# Editing a helical minibinder against ApaG

The target was ApaG from Lewinellaceae, annotated as a Co2+/Mg2+ efflux protein. The site was a largely nonpolar patch of strands and neighboring loops, with charged side chains around it.

Target sequence: MVSLTTQDIRVSAESMYQRQYSVPAKRQYVYAYRIRIGNEGNVPVQLLSRTWEVIDGTGARRLVEGEGVVGRQPVIMPGQFHEYTSWVQFETPIGAMKGNYVMQRTGQFKEGEFFEVKVPKFVHVAPELLN

Starting binder, 94 residues: SPDAEAVARIRRELDAIARNIPTADEETLEAFTEQLMANFLELLDLLEAAEKRGDGKLIRKIKKAVKSVMELVIALGIQLARVRARKAAEEGGQ

Folding the sequences together gives this model.
Amino acid sequence: MVSLTTQDIRVSAESMYQRQYSVPAKRQYVYAYRIRIGNEGNVPVQLLSRTWEVIDGTGARRLVEGEGVVGRQPVIMPGQFHEYTSWVQFETPIGAMKGNYVMQRTGQFKEGEFFEVKVPKFVHVAPELLN
Amino acid sequence: SPDAEAVARIRRELDAIARNIPTADEETLEAFTEQLMANFLELLDLLEAAEKRGDGKLIRKIKKAVKSVMELVIALGIQLARVRARKAAEEGGQ
């Protein structure tokens, strides 16, 4: 598990190889990843959008963007966290992801500042591959 | 340059892993896994920096090293499976 804090928002990432859904003979390597987003500040924040850079074992990069995470734009209160699990597929037995979230500080009137929160780069690896 | 020296160091580490995979025990193969993950992350950082500078010669060297990491991850996985199968056969013979 890796962690990084941006402007009082702590983001942690963990990768979990999914042997039961992977087919190495067909170059299909599936990983679940768990993200935890903790609000260590003193005002509520809302997650609006995400950008992922997905980097495979050849070094090739692709961008994935979208609103929210897993169909939600959660508001995270001070001292609380939001956690979600998603998945990614690679054609290589190793890869990496890094990214950011666009957040907005929210108050009674929702006219808060927008800011970016970094997701630390983390590795997906399946060194225990069996045929 | 410091980045070129880092790439050269990583390549030597990868070569050492490659030489030792065929005879390494399970614990050592698991340690190689951790080393390959660290090497991969460092190479990706070096690649990003080299791309921003337009250092084409170093970019090519880094990409070659990244491919070596991928090849070693595959070789490591095959060898781990072999070592674990051998241990299971020995234990199942009791």
């Amino acid at each position: 598990m890796v962690s990084l804090t941006t402007q009082d928002i702590r983001v942690s990432a963990e990768s979990m190889y999914q042997r039961q859904y992977s087919v190495p003979a067909k170059r299909q390597y599936v990983y679940a990843y768990r993200i935890r987003i903790g609000n260590e500040g003193n005002v509520p924040v809302q997650l609006l959008s995400r950008t992922w850079e997905v980097i495979d074992g050849t070094g090739a990069r692709r961008l994935v963007e979208g609103e929210g995470v897993v169909g939600r734009q959660p508001v995270i209160m001070p001292g609380q966290f939001h956690e979600y699990t998603s998945w990614v597929q690679f054609e290589t037995p190793i890869g990496a992801m890094k990214g950011n979230y666009v957040m907005q500080r929210t108050g009674q009137f929702k006219e808060g500042e927008f800011f970016e929160v970094k997701v630390p780069k983390f590795v997906h690896v399946a060194p225990e591959l069996l045929n | 340059s410091p980045d070129a020296e880092a790439v050269a160091r990583i390549r030597r580490e990868l070569d050492a892993i490659a030489r030792n995979i065929p005879t390494a025990d399970e614990e050592t193969l698991e340690a190689f896994t951790e080393q390959l993950m660290a090497n991969f992350l460092e190479l990706l950082d070096l690649l990003e920096a080299a791309e921003k500078r337009g250092d084409g010669k170093l970019i090519r060297k880094i990409k070659k090293a990244v491919k070596s990491v991928m090849e070693l991850v595959i070789a490591l996985g095959i060898q781990l499976a072999r070592v674990r199968a051998r241990k299971a056969a020995e234990e199942g013979g009791q």

All structures and effects on binding were computed, and none was tested by experiment.

On the binder's second helix, M37, F40, L41 and L44 lay against a target surface that included I55, I94, V123 and V125, while binder D45 and E48 formed salt bridges with target K121 and K98. The third helix ran past the target's loops at T58, P93 and E128. Each trial edited the best design so far, called the parent sequence.

## Trial 1: L to N at position 76, G to A at position 77

L to N at position 76 with G to A at position 77 scored below the parent sequence. Both original residues had grazed target P127, and G77 also L129. The variant had no reliable placement on the target, and this trial could not separate the edits.

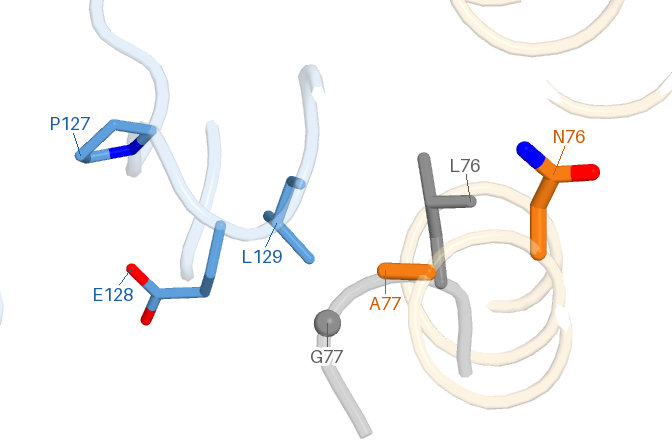
The edits at positions 76 and 77 near target P127, E128 and L129, with old side chains gray, new ones orange and target residues blue. The close-ups each come from a single predicted structure, whose polar contacts are dashed; the text counts only contacts that most of the models share.

## Trial 2: F to L at position 40

With F to L at position 40, computed binding went down. The ring had rested against target G57, I94, G95, A96 and V123, and the variant's pose was uncertain. Glycine and alanine leave backbone exposed, which a flat ring probably covered better than leucine could.

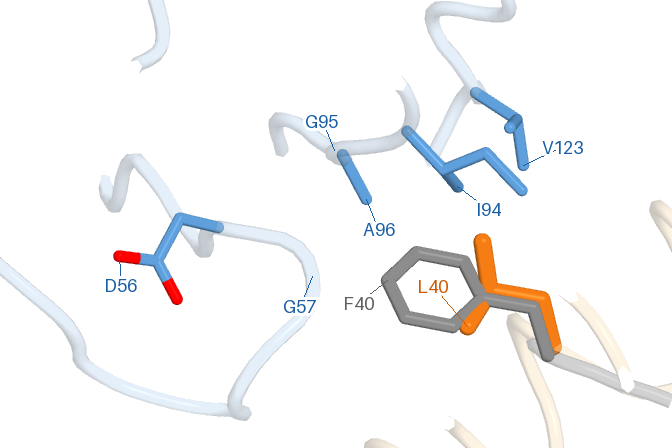
F to L at position 40, with target G57, I94 and V123.

## Trial 3: L to R at position 44, D to Q at position 45

Pairing L to R at position 44 with D to Q at position 45 was computed to be unfavorable. The edits removed the nonpolar partner of target I55 and the negative charge paired with target K121. Either loss could have mattered, but the new contacts were too uncertain to tell.

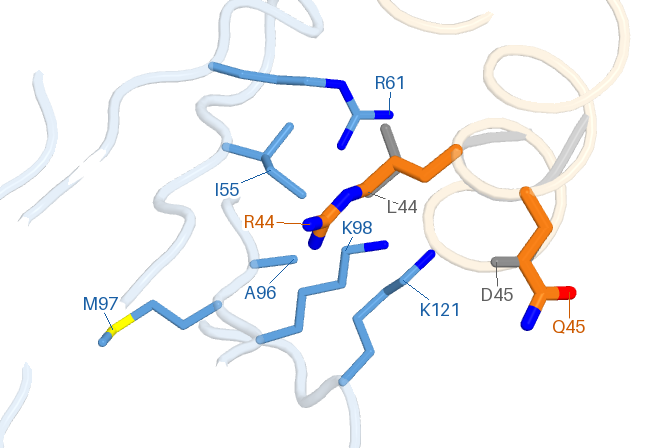
The edits at positions 44 and 45, laid onto the parent's pose near target I55, K98 and K121.

## Trial 4: L to V at position 41, A to W at position 81

A binder carrying L to V at position 41 and A to W at position 81 was predicted to bind more weakly. L41 had touched target K121 and V123, while A81 had no consistent partner. Without a dependable pose, both lost packing and added bulk remained possible causes.

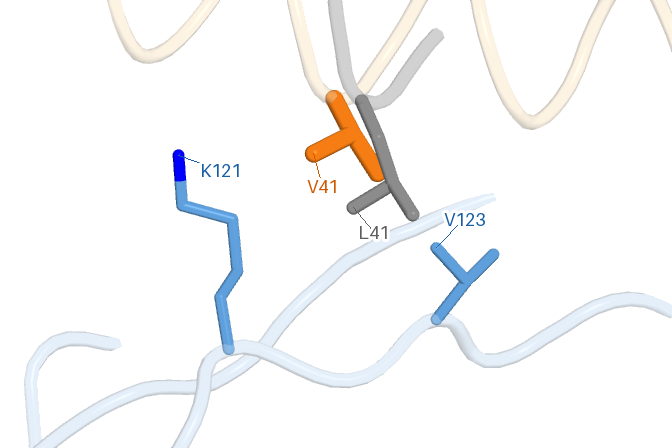
L to V at position 41, beside target K121 and V123.

## Trial 5: F to V at position 40

F to V at position 40 scored below the parent sequence, and no clear binding arrangement emerged. Valine is short and branches close to the backbone, so it probably could not span the target surface from G57 to V123 as the ring had.

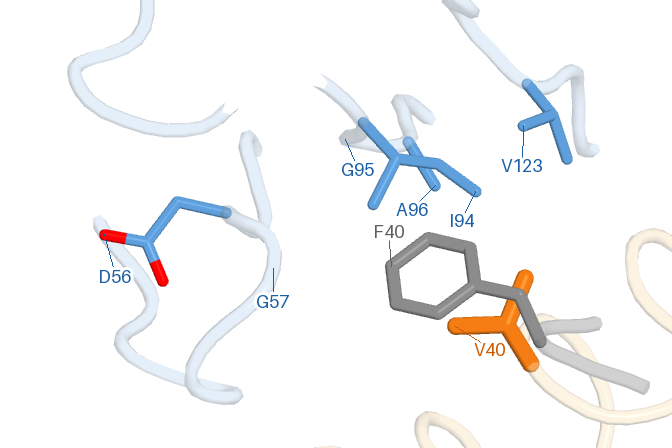
F to V at position 40, among target G57, A96 and V123.

## Trial 6: F to K at position 40

Computed binding went down with F to K at position 40. The new contacts were unresolved, but a flexible, charged chain seemed a poor substitute for a ring against target I94 and V123, since burying an unpaired charge is costly.

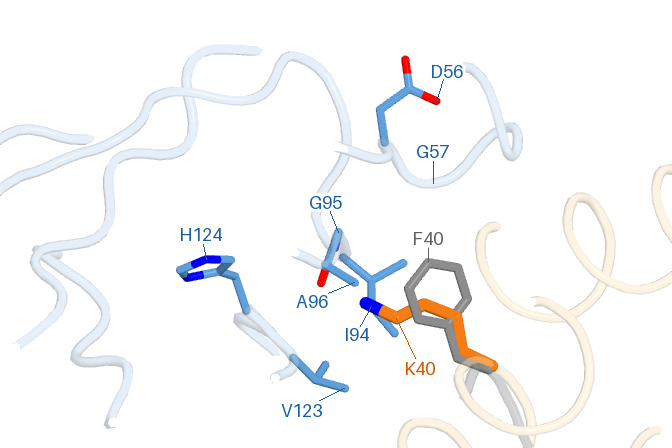
F to K at position 40, laid onto the parent's pose near target G57, I94 and V123.

## Trial 7: L to V at position 41

Alone, L to V at position 41 scored about level with the parent sequence and was not kept. Valine held on to target K121 but lost V123. Elsewhere, binder E48 gained a salt bridge to target R61, and binder V73 lost target P93. This result pointed to W81, alone or in combination, as the trouble in trial 4.

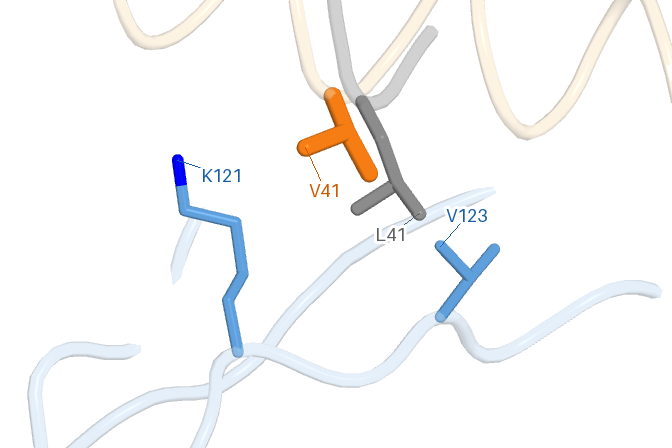
L to V at position 41, with target K121 and V123.

## Trial 8: L to W at positions 41 and 76

L to W at both positions 41 and 76 was computed to be unfavorable. The leucines had sat against target K121 and V123 and just beside target P127, respectively. Either large ring might have crowded its surroundings, though the model offered no trustworthy pose to check.

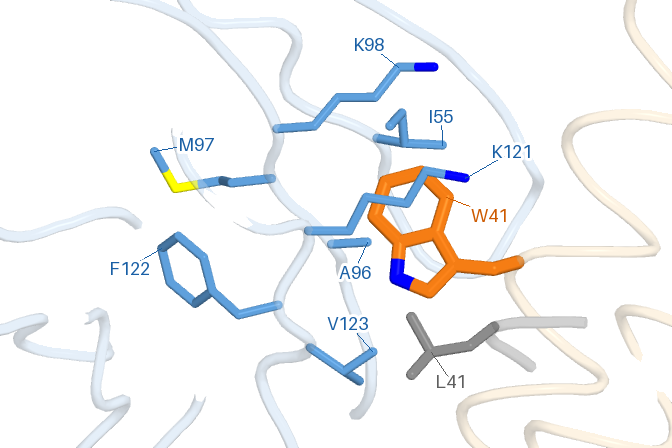
L to W at position 41, near target K98, K121 and V123.

## Trial 9: L to E at position 41

L to E at position 41 left computed binding about unchanged, so leucine stayed. Packing against target K121 and V123 gave way to a backbone hydrogen bond with K121. Tolerance of a charge suggested that this position lay toward the rim of the interface.

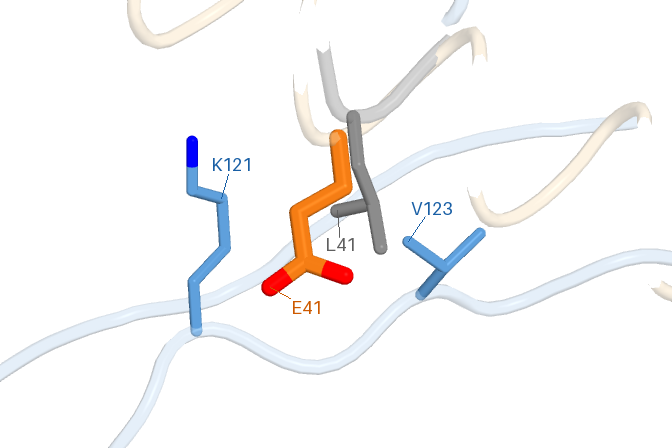
L to E at position 41, beside target K121 and V123.

## Trial 10: L to W at position 41, M to S at position 70

Together, L to W at position 41 and M to S at position 70 scored about even with the parent sequence, which was retained. Tryptophan kept the contacts with target K121 and V123. Serine traded methionine's packing against target G57, T92 and P93 for a hydrogen bond to the G57 backbone. Because W41 was accommodated here, W76 became the likelier problem in trial 8.

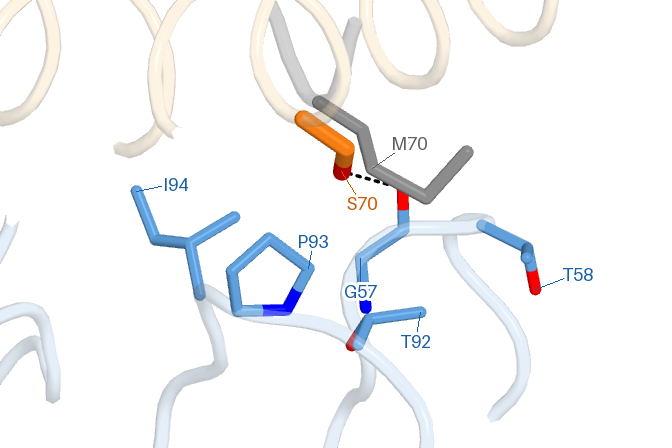
M to S at position 70, with target G57, T92 and P93.

## Trial 11: V to L at position 69

With V to L at position 69, the binder was predicted to bind more weakly. Valine had only brushed target I94, and the variant could not be placed with confidence. The longer side chain may have disturbed the binder's helix packing, but the contacts did not explain the result.

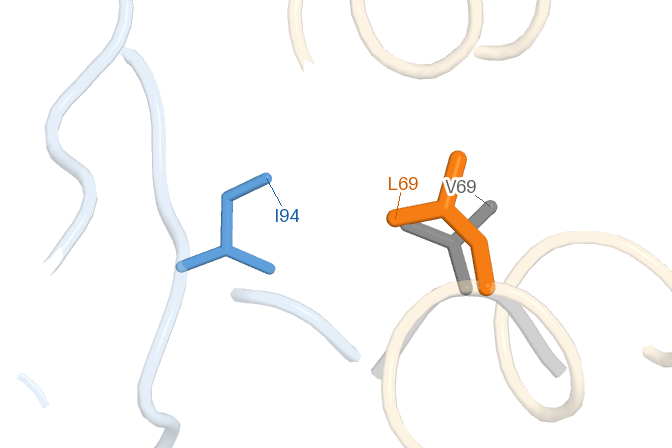
V to L at position 69, next to target I94.

## Trial 12: F to V at position 40, G to F at position 77

Computed binding went down when F to V at position 40 joined G to F at position 77. The pose was again uncertain. V40 had already been unfavorable alone, and a new ring at a position near target P127 and L129 did not rescue it.

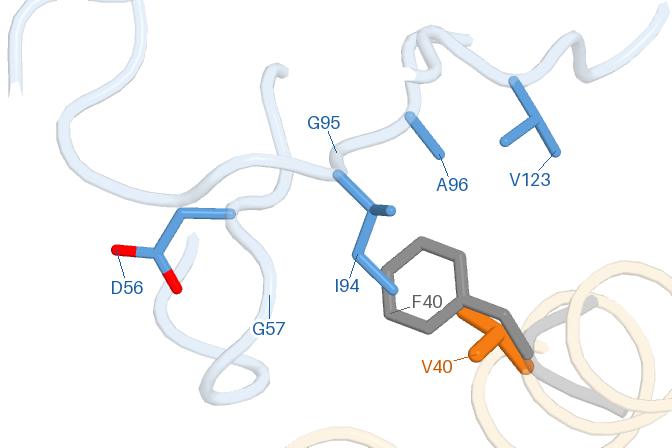
F to V at position 40, with target I94, G95 and V123.

## Trial 13: M to R at position 70, I to K at position 78

M to R at position 70 with I to K at position 78 scored above the parent sequence, and both edits were carried forward. Of methionine's target partners, G57, T92 and P93, arginine kept only T92. Position 78 had no lasting target contact before or after, so the contacts did not account for the gain. Charged side chains may have suited partly exposed positions, but neither edit could be credited alone.

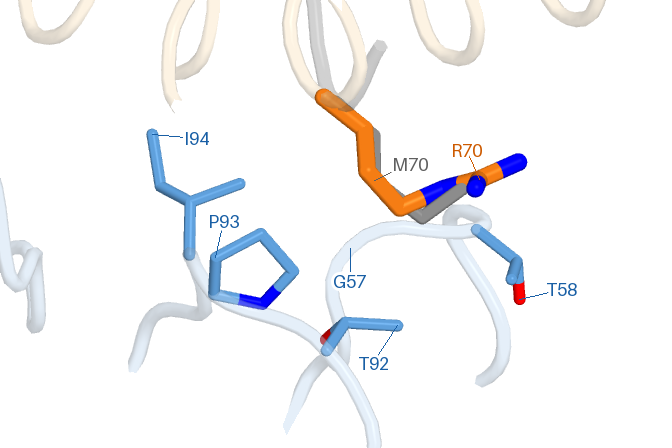
M to R at position 70, near target G57, T58, T92 and P93.

## Trial 14: V to L at position 66

Computed binding went up sharply with V to L at position 66, which joined R70 and K78 in the parent sequence. Valine had pressed against target T58, whereas leucine lightly skimmed G57, T58 and G59. Leucine favors helices more than valine does and may have fitted this loop better, although such faint contacts hardly explained so large a gain.

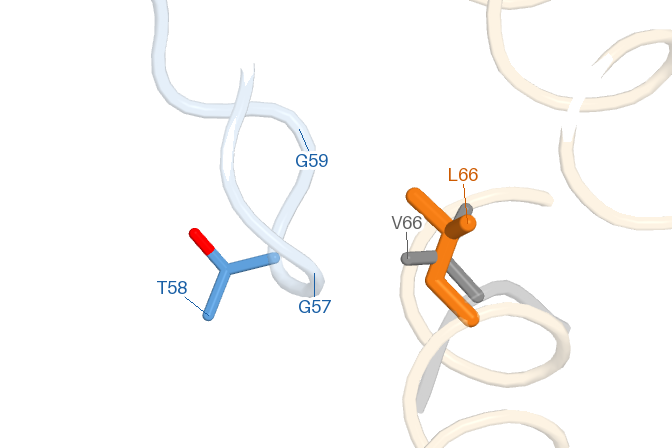
V to L at position 66, along target G57, T58 and G59.

## Trial 15: L to N at position 76

With L to N at position 76, the binder was predicted to bind far more tightly, and the edit was kept. Leucine had only grazed target P127, and asparagine had no regular partner. The gains appeared elsewhere: binder T33 against target V125, binder I74 against target L129, and binder F40 against target A96, as in the starting design. The smaller, polar residue may have let the helices settle closer to the target. The same edit had been unfavorable in trial 1, perhaps because of A77 or because L66, R70 and K78 were absent.

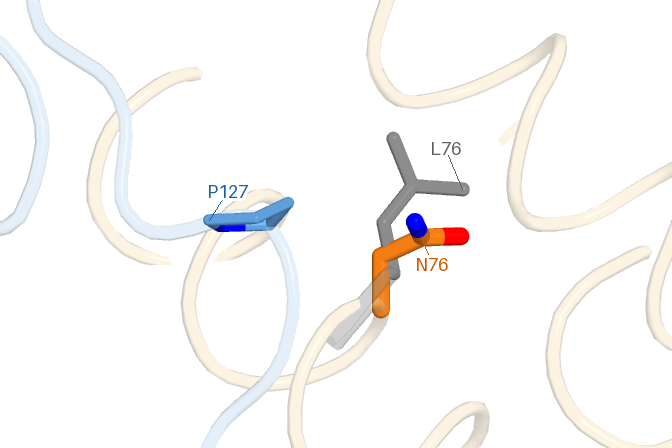
L to N at position 76, beside target P127.

## Trial 16: F to I at position 40

F to I at position 40 scored far below the parent sequence and was dropped. The ring had still covered target G57, I94, G95, A96 and V123, while the variant found no convincing pose. Nonpolar character alone was apparently not enough.

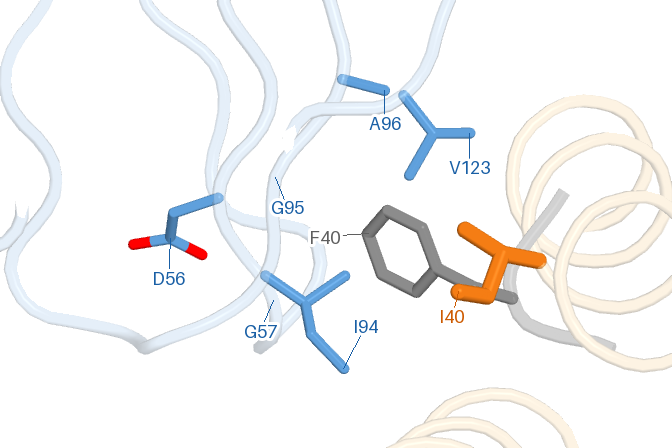
F to I at position 40, among target G57, I94, A96 and V123.

## The final design and what the target wanted

The best design came from trial 15 and scored far above the start. It carried V to L at position 66, M to R at position 70, L to N at position 76 and I to K at position 78.

Final sequence: SPDAEAVARIRRELDAIARNIPTADEETLEAFTEQLMANFLELLDLLEAAEKRGDGKLIRKIKKALKSVRELVIANGKQLARVRARKAAEEGGQ

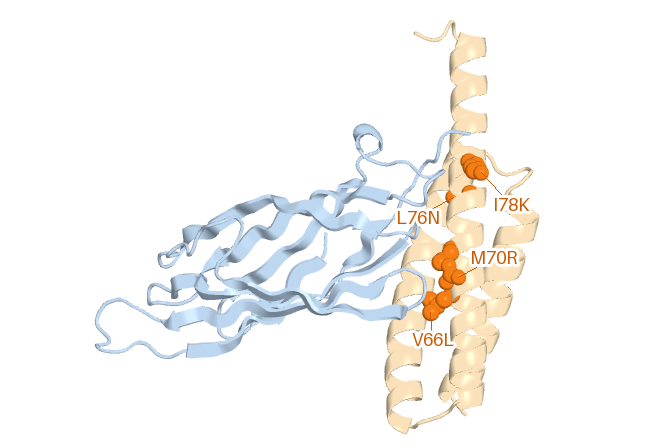
The final complex, with the target pale blue, the binder pale orange and side chains that differ from the start as orange spheres.

In this confidently modeled interface, binder R70 hydrogen-bonded to the backbone of target G57 and lay against T58 and T92. The third helix also engaged the target's tail. Binder G77 made a backbone-to-backbone hydrogen bond with target L129, binder A81 touched target E128 and L130, binder K78 and R82 hydrogen-bonded to target N131, and binder R84 formed a salt bridge with target E128.

Above all, the predictions favored phenylalanine at binder position 40, where L, V, I and K were all unfavorable. Around it, the best design kept nonpolar M37 and L44, with acidic D45 and E48 facing the target's lysines, although none of these was edited singly. Position 41 was forgiving.

On the binder's third helix, the predictions favored leucine at 66, polar asparagine at 76, and R70 and K78 as a pair. They disfavored leucine in place of V69 and, on the weaker evidence of paired edits, added bulk at positions 76, 77 and 81, where the helix approached the target's tail.